Nanobody design against the methionine import protein MetN

The site on MetN, a methionine import ATP-binding protein from Gammaproteobacteria, poses a problem of mixed chemistry. A binder must cover a helix of small aliphatic residues and glutamines, a strand that carries opposite charges beside hydrophobic side chains, and a short loop, all without burying polar groups unpartnered. All structures and effects described here come from computation, not from experiment.

Target sequence: MSEVFSHPKTPLAQQFIQSTLHLDIPDDYQARLKPTALPDSVPMLRMEFTGHSVDAPLLSETARRFNVNNNIISAQMDYAGGVKFGIMLTEMHGTQEDTQAAIAWLQENHVKVEVLGYV

Starting nanobody: QVQLQESGGGLVQPGGSLTLSCAASGYKFTIFNFGWFRQAPGKENEGVAAINYYGDKITYADSVKGRFTISRDNAKDTVYLRMNSLKPEDTAIYYCASGLVFSRDPAAYDYWGQGTQVTVSS

Folding the sequences together gives this model.
């Protein structure tokens, strides 16, 4: 179990995470979701934690490092085989520059971050 | 800001091949998804192909599936469109674009290149 989650870059590991974990976008968020940033809109993110993520409080570190605030919309997180894994939907409040820097930092720390749109 | 420049367009005979390149510069190439779009005279802008930031999600328009291949090289900050078995209806101005949302819808793209002409004719 942990070997699969420790190296989620393989197609089998990714399939297991996707088939085990699933989050739908709530209807009211789906209705507001736009493909392009508008004034006062913020990125909505899907984050995947794959067992390779740095063992650190990554969301709170983005707040301290980049002056962003994360609002968790939905999350499905678990702990198995000595590793933490899961998916999280968030909105990230901050300037465009700060949110892009935070996203890049999360990716450098092995969080798979997909921008679903803007709300 | 991402800045995009296309190259590799030109005149080619039907059945021929061409590879377009899109050189990107800017803050963080690795967080952006990329798409290739084309606009022929009298037609709307069509999303031809898209590749996500990681390179593990790719989509194509039905009209080019099996003939075109999109790829990205994050070490070189470059996106490619390899076009095989070209047809006269592929004649268009081809644009490279980038955005944070993975899509073939042009509305999802914030930064656009200036375009490169591809002409397929005898």
């Amino acid at each position: 179990m942990s070997e699969v989650f420790s190296h989620p870059k393989t197609p089998l590991a990714q399939q297991f995470i996707q088939s085990t974990l699933h989050l739908d976008i709530p209807d009211d968020y789906q209705a507001r979701l736009k493909p392009t940033a508008l004034p006062d809109s913020v990125p909505m993110l899907r984050m995947e934690f794959t067992g390779h993520s740095v063992d650190a409080p990554l969301l709170s570190e983005t707040a301290r490092r980049f002056n962003v605030n994360n609002n968790i919309i939905s999350a499905q997180m678990d702990y198995a085989g000595g590793v933490k894994f899961g998916i999280m939907l968030t909105e990230m409040h901050g300037t465009q520059e700060d949110t892009q820097a935070a996203i890049a930092w999360l990716q450098e720390n092995h969080v798979k971050v997909e921008v679903l749109g803007y709300v | 800001q991402v800045q995009l420049q296309e190259s590799g367009g030109g005149l080619v005979q039907p059945g021929g091949s061409l590879t377009l390149s899109c050189a990107a510069s800017g803050y963080k190439f690795t967080i952006f998804n990329f798409g290739w779009f084309r606009q022929a005279p009298g037609k709307e802008n069509e999303g031809v192909a898209a590749i996500n930031y990681y390179g593990d999600k790719i989509t194509y328009a039905d009209s080019v599936k099996g003939r075109f291949t999109i790829s990205r090289d994050n070490a070189k900050d470059t996106v490619y469109l390899r076009m095989n078995s070209l047809k006269p209806e592929d004649t268009a101005i081809y644009y490279c674009a980038s955005g944070l949302v993975f899509s073939r819808d042009p509305a999802a793209y914030d930064y656009w290149g200036q375009g490169t002409q591809v002409t397929v004719s005898s």

Numbering is sequential along each chain, not by an antibody scheme. At the start, the binder's CDR1 lies on the target's helix, CDR2 meets the strand around Val113 and Glu114, and CDR3 reaches the target's Val115, Pro35 and Thr36. Mutations are always in the binder, and each design is built on and compared with the incumbent, the best design so far.

1. D56P and K57E alter CDR2, where Asp56 has no steady contact and Lys57 forms a salt bridge with the target's Glu114. The design underperforms in silico and is dropped. It cannot be placed on the target with confidence. Glutamate would probably repel Glu114, but proline may also distort the loop.

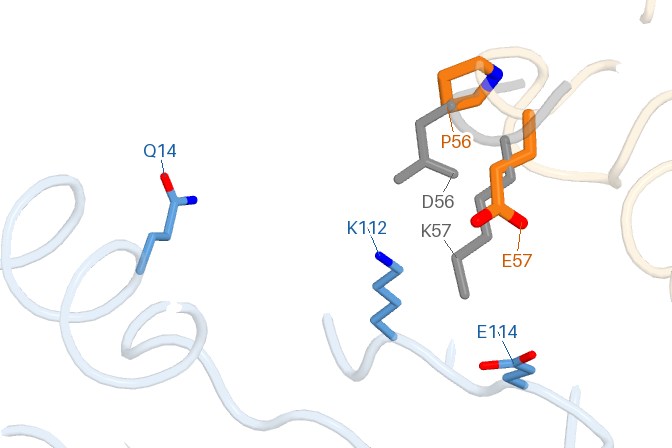
K57E and D56P near the target's Lys112 and Glu114, with old side chains gray, new ones orange and target residues blue. In every panel, a dashed line is a polar contact in that particular model; the discussion ignores those that don't recur across predictions.

2. K28R, Y54W and D56E come together. Lys28 in CDR1 packs against the target's Ala104, while Tyr54 and Asp56 in CDR2 have no stable partners. Computed binding goes up, making this the incumbent. Arg28 covers the target's Ala101 as well as Ala104, Trp54 grazes the strand, and Glu56 pairs with the target's Lys112. Broader helix coverage and the new salt bridge could both contribute.

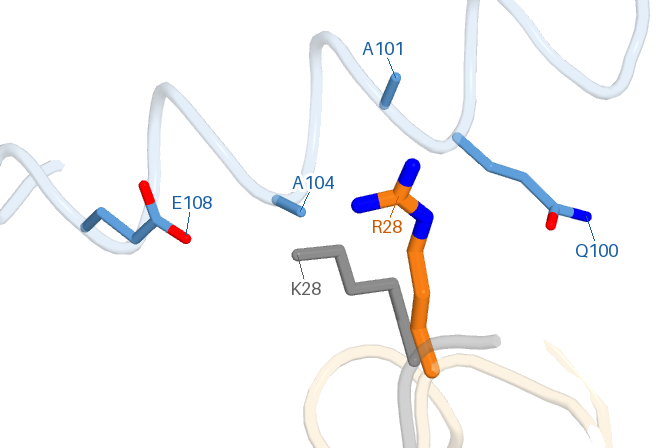
K28R beside the target's Gln100, Ala101, Ala104 and Glu108.

3. Y53H and V101F change CDR2 and CDR3. Tyr53 packs against the target's Gln107 and Val113, hydrogen bonding to the former and to the latter's backbone; Val101 rests on the target's Pro35 and Val115. The pair is predicted to be severely damaging and is discarded. No reliable pose emerges, so one can only suspect that histidine fills too little space or phenylalanine too much.

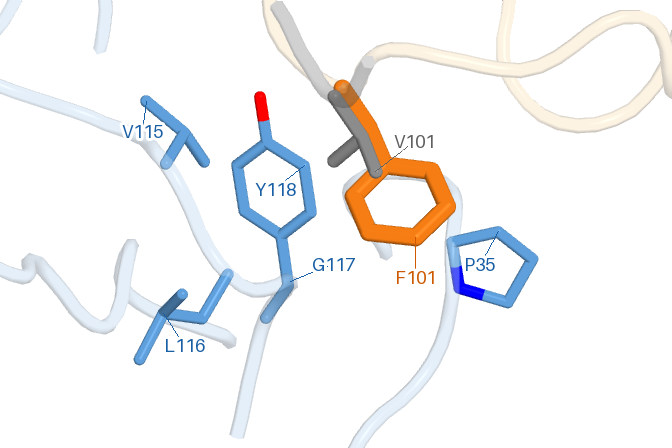
V101F among the target's Pro35, Val115, Leu116 and Tyr118.

4. W54D replaces the tryptophan that brushes the target's Lys112, Val113 and Glu114, and E56D shortens the acid paired with Lys112. This design outperforms the incumbent in silico and succeeds it. Asp56, the original residue, keeps the salt bridge, while Asp54 has no steady contact in this model. Extra negative charge near the lysine may be worth more than a loosely seated ring.

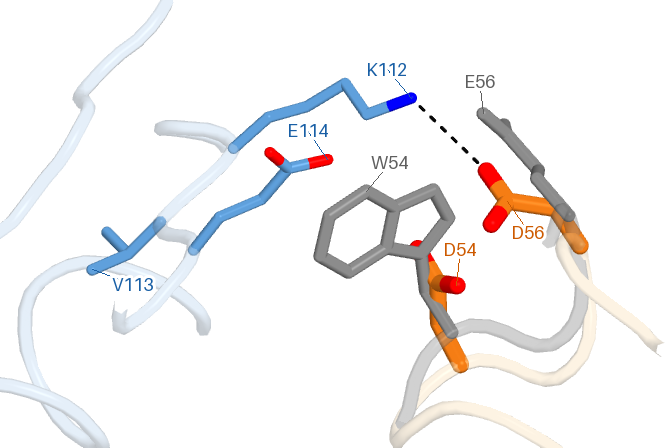
E56D and W54D opposite the target's Lys112, Val113 and Glu114.

5. F32Q, Y53N and L100H touch all three CDRs. Phe32 lightly contacts the target's Gln100, Tyr53 packs on its Gln107, and Leu100 lies against its Val115. Computed binding goes down, and the incumbent stays. Gln32 finds no partner, Asn53 bonds to the Val113 backbone without packing on Gln107, and His100 still meets Val115. Trading nonpolar surface for polar groups is a plausible cost, though it cannot be assigned to one position.

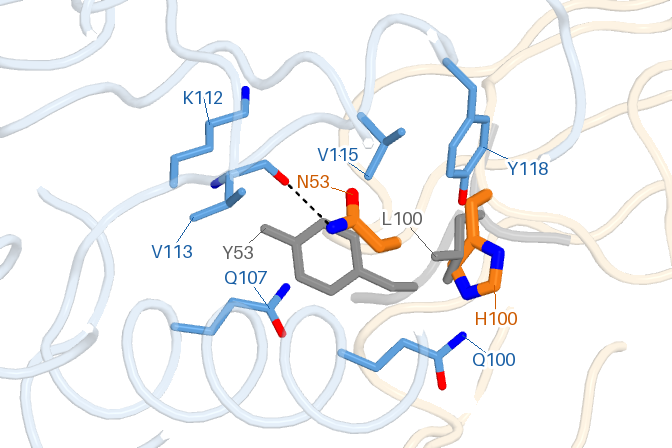
Y53N and L100H with the target's Gln100, Gln107, Val113 and Val115.

6. D110Y replaces a CDR3 aspartate that packs against the target's Thr36. The mutation is predicted to be harmful and is not kept. Tyr110 merely skims the target's Ala37 and Gln96. The binder's Val101 gains the target's Leu116, and its Ala107 backbone bonds to Thr36, but these apparently fail to compensate for a side chain poorly matched to the loop.

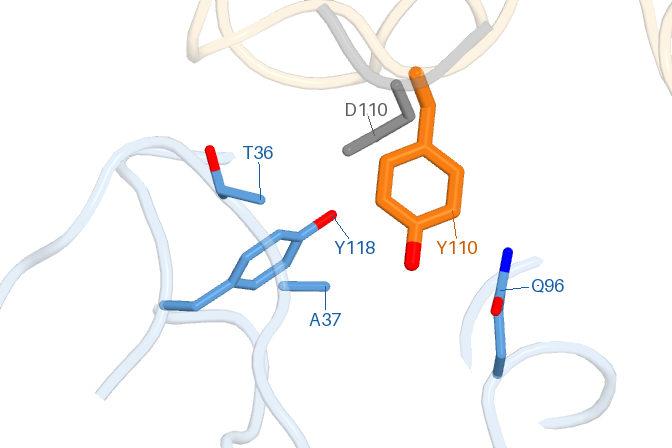
D110Y near the target's Thr36, Ala37, Gln96 and Tyr118.

7. T30N and I31V lie in CDR1, where Thr30 brushes the target's Gln107 and Ile31 packs on its Gln100, Ile103 and Ala104. The design underperforms in silico and is set aside. Asn30 behaves much like threonine, but Val31 no longer reaches Gln100, and the binder's Asp110 exchanges packing on the target's Thr36 for a hydrogen bond. Thinner coverage of the helix is the likeliest explanation.

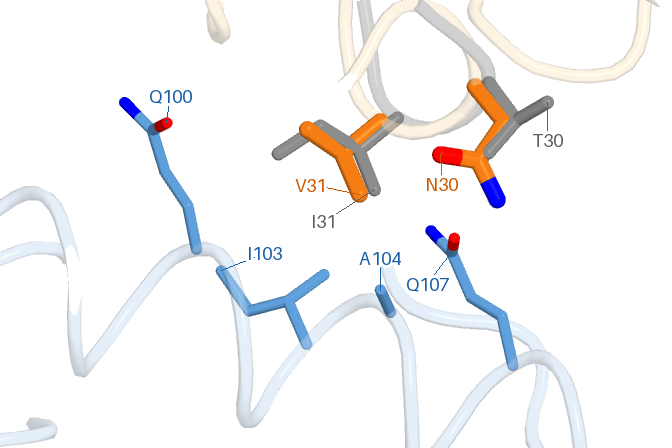
I31V and T30N against the target's Gln100, Ile103, Ala104 and Gln107.

8. F32L alone replaces the CDR1 ring that only just touches the target's Gln100. Computed binding falls sharply, so Phe32 stays. Leu32 has no steady contact; the binder's Leu100 now packs on Gln100, and its Asp110 loses the target's Thr36. So light a contact hardly explains the loss, which suggests that the ring supports the binder's own loops.

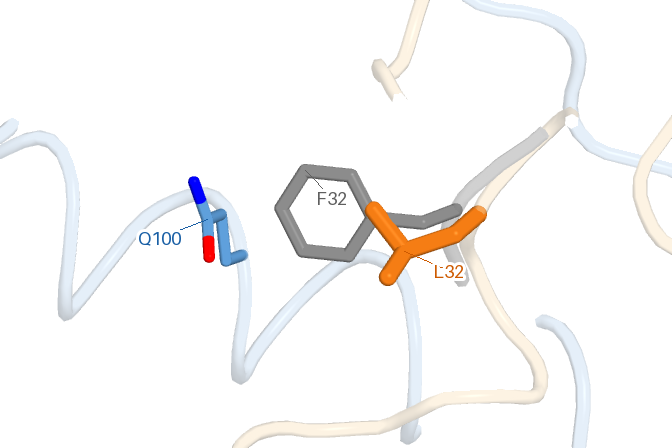
F32L next to the target's Gln100.

9. D110E lengthens the CDR3 acid resting on the target's Thr36. The change is predicted to be advantageous and enters the incumbent. Glu110 keeps that packing and adds a hydrogen bond to the backbone of the target's Ala37. The extra methylene probably gives the carboxylate a more comfortable reach to the loop.

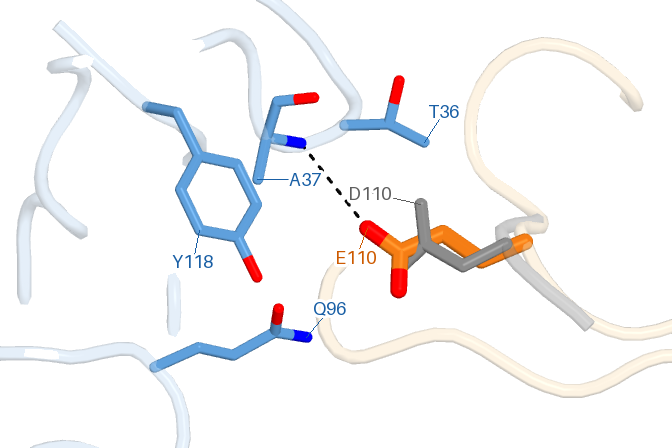
D110E with the target's Thr36, Ala37, Gln96 and Tyr118.

10. Y53F, E110R and Y111D are combined. Tyr53 packs on the target's Gln107 and Val113 and bonds to the Val113 backbone, Glu110 holds the target's Thr36 and Ala37, and Tyr111 in CDR3 grazes its Gln96. Computed binding declines, leaving the incumbent in place. Phe53 packs widely along the strand but lacks the bonding hydroxyl, Arg110 leaves the loop to bond with Gln96, and Asp111 has no partner. The binder's Val101 also loses the target's Val115, so several losses may add up.

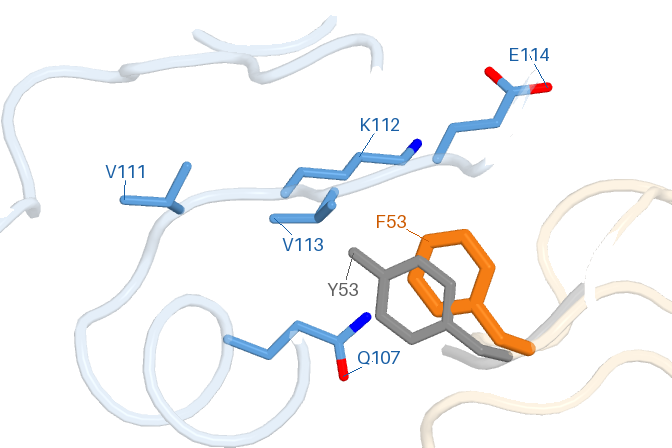
Y53F beside the target's Gln107, Lys112, Val113 and Glu114.

11. K57R swaps the CDR2 base paired with the target's Glu114. It is predicted to be tolerated, with no clear gain, and lysine is retained. Arg57 forms the same salt bridge, suggesting that positive charge matters more here than the shape of the group carrying it.

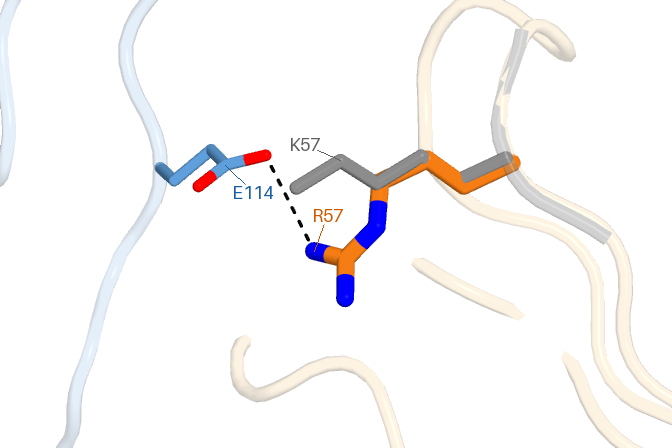
K57R facing the target's Glu114.

12. D56G removes a CDR2 side chain that pairs with the target's Lys112. The design underperforms in silico and is not adopted. Gly56 contacts nothing steadily, and the binder's Asp54, which by now also pairs with Lys112 in the incumbent, loses that bridge. Its Val101 slips off the target's Val115, although Glu110 gains a bond to the target's Gln96. Lost charge and a more flexible loop could both be responsible.

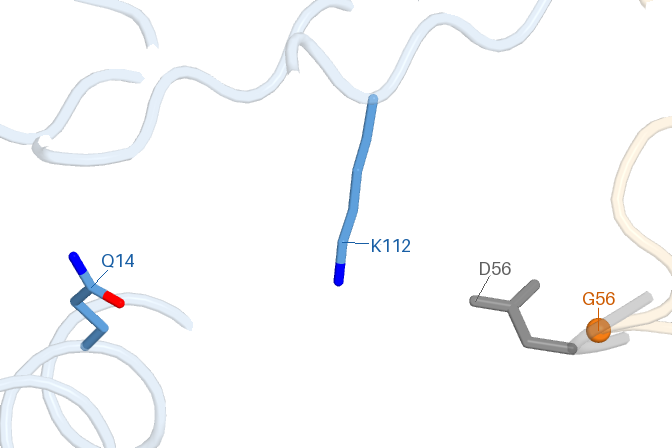
D56G near the target's Gln14 and Lys112.

13. Y53H is now combined with A108I. Tyr53 spans the target's Gln107 and Val113, while Ala108 in CDR3 lightly touches its Pro35 and Thr36. The combination is predicted to be damaging and is dropped. His53 hydrogen bonds to Gln107 and the Val113 backbone but loses tyrosine's packing. Ile108 packs on the loop, yet the binder's Val101 loses the target's Pro35 and Val115, and Asp54 loses its bridge to Lys112. The local gain may come at the price of the overall fit.

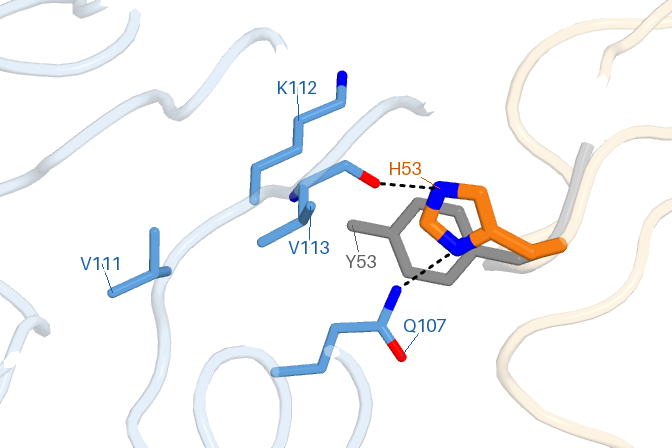
Y53H with the target's Gln107, Val111, Lys112 and Val113.

14. F32Y adds a hydroxyl to the CDR1 ring that brushes the target's Gln100. Computed binding is essentially unchanged, and the incumbent stands. Tyr32 hydrogen bonds to Gln100, while the binder's Glu110 loses its bond to the target's Ala37. Set against the leucine result, this suggests that the aromatic ring is what counts.

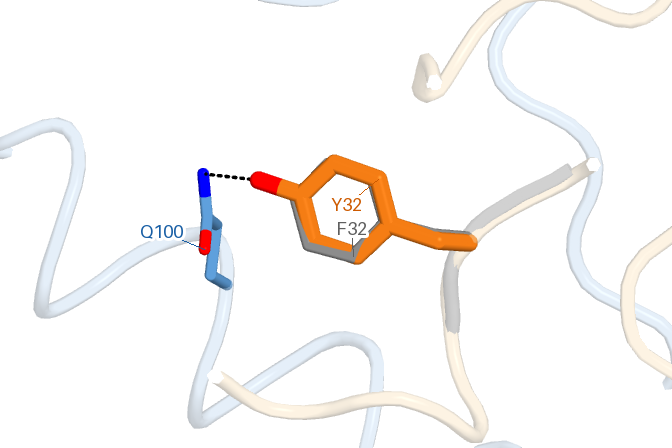
F32Y beside the target's Gln100.

15. F34Q changes a CDR1 residue with no steady target contact. It is predicted to be helpful and is carried forward. Gln34 has no steady contact either, but the binder's Ile31 now reaches the target's Gln107 and Phe32 packs properly on its Gln100. Glu110 loses the bond to the target's Ala37, which therefore looks dispensable. The benefit seems indirect, perhaps a reseating of CDR1 on the helix.

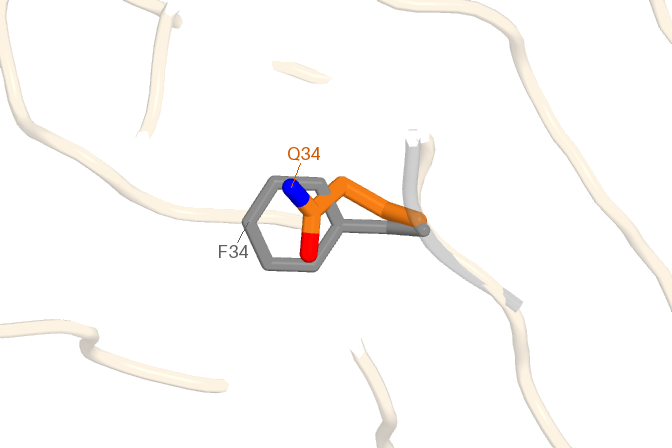
F34Q, with no target residue close enough to be drawn.

16. Y53S, K57N and E110H replace the residues that engage the target's Gln107 and Val113, its Glu114, and its Thr36, respectively. Computed binding drops steeply, and the design is rejected. Ser53 only grazes Gln107, Asn57 has no partner, and His110 bonds to the target's Tyr118 instead. The binder's Ala107 gains a backbone bond to Thr36, but Ile31 loses Gln107 and Asp54 loses the target's Lys112. Weakening several anchors at once probably explains the size of the fall.

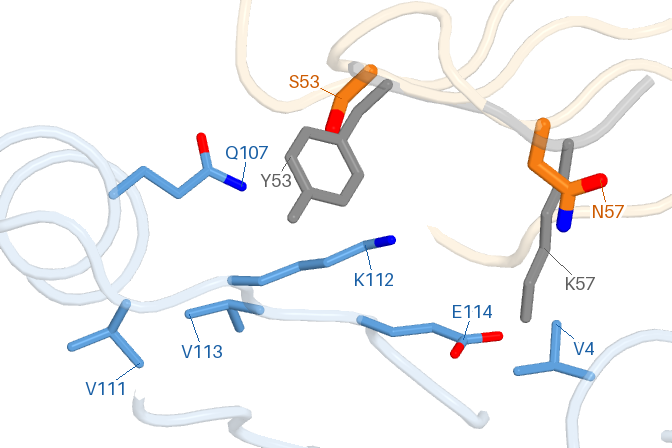
Y53S and K57N near the target's Gln107, Lys112, Val113 and Glu114.

The best overall is design 15, which carries K28R, F34Q, Y54D and D110E. It far outperforms the starting nanobody in silico, and its interface is predicted with confidence.

Final nanobody: QVQLQESGGGLVQPGGSLTLSCAASGYRFTIFNQGWFRQAPGKENEGVAAINYDGDKITYADSVKGRFTISRDNAKDTVYLRMNSLKPEDTAIYYCASGLVFSRDPAAYEYWGQGTQVTVSS

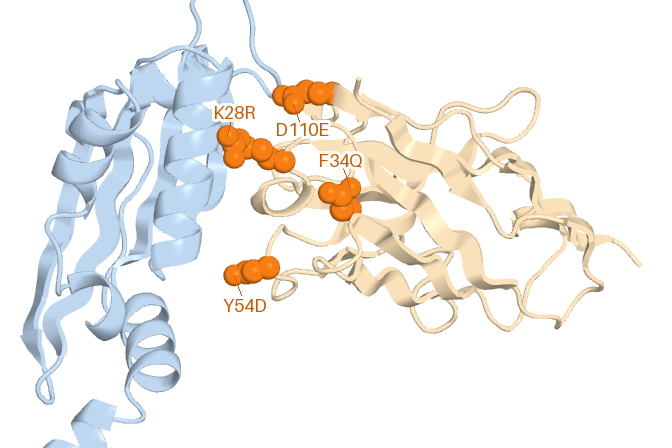
The final complex, with the target pale blue, the binder pale orange and side chains that differ from the start as orange spheres.

On the target's helix, the predictions favor broad packing: the binder's Arg28 over Gln100 and Ala101, Ile31 across Gln100, Ile103, Ala104 and Gln107, and an aromatic ring at position 32, with glutamine nearby at 34. Along the strand they favor complementary charges, with acids at binder positions 54 and 56 for the target's Lys112 and lysine or arginine at 57 for its Glu114. Tyrosine at binder position 53 supplies both packing and a bond to the target's Val113 backbone; every design replacing it fares worse, though always with other mutations present. In CDR3, the favored design keeps aliphatic Leu100 and Val101 over the target's Val115, with Val101 also reaching Pro35 and Leu116, and places glutamate at 110 against the target's Thr36. The predictions argue against leucine at binder position 32, glycine at 56 and tyrosine at 110, and, less directly, against shortening Ile31 or removing the positive charge at 57.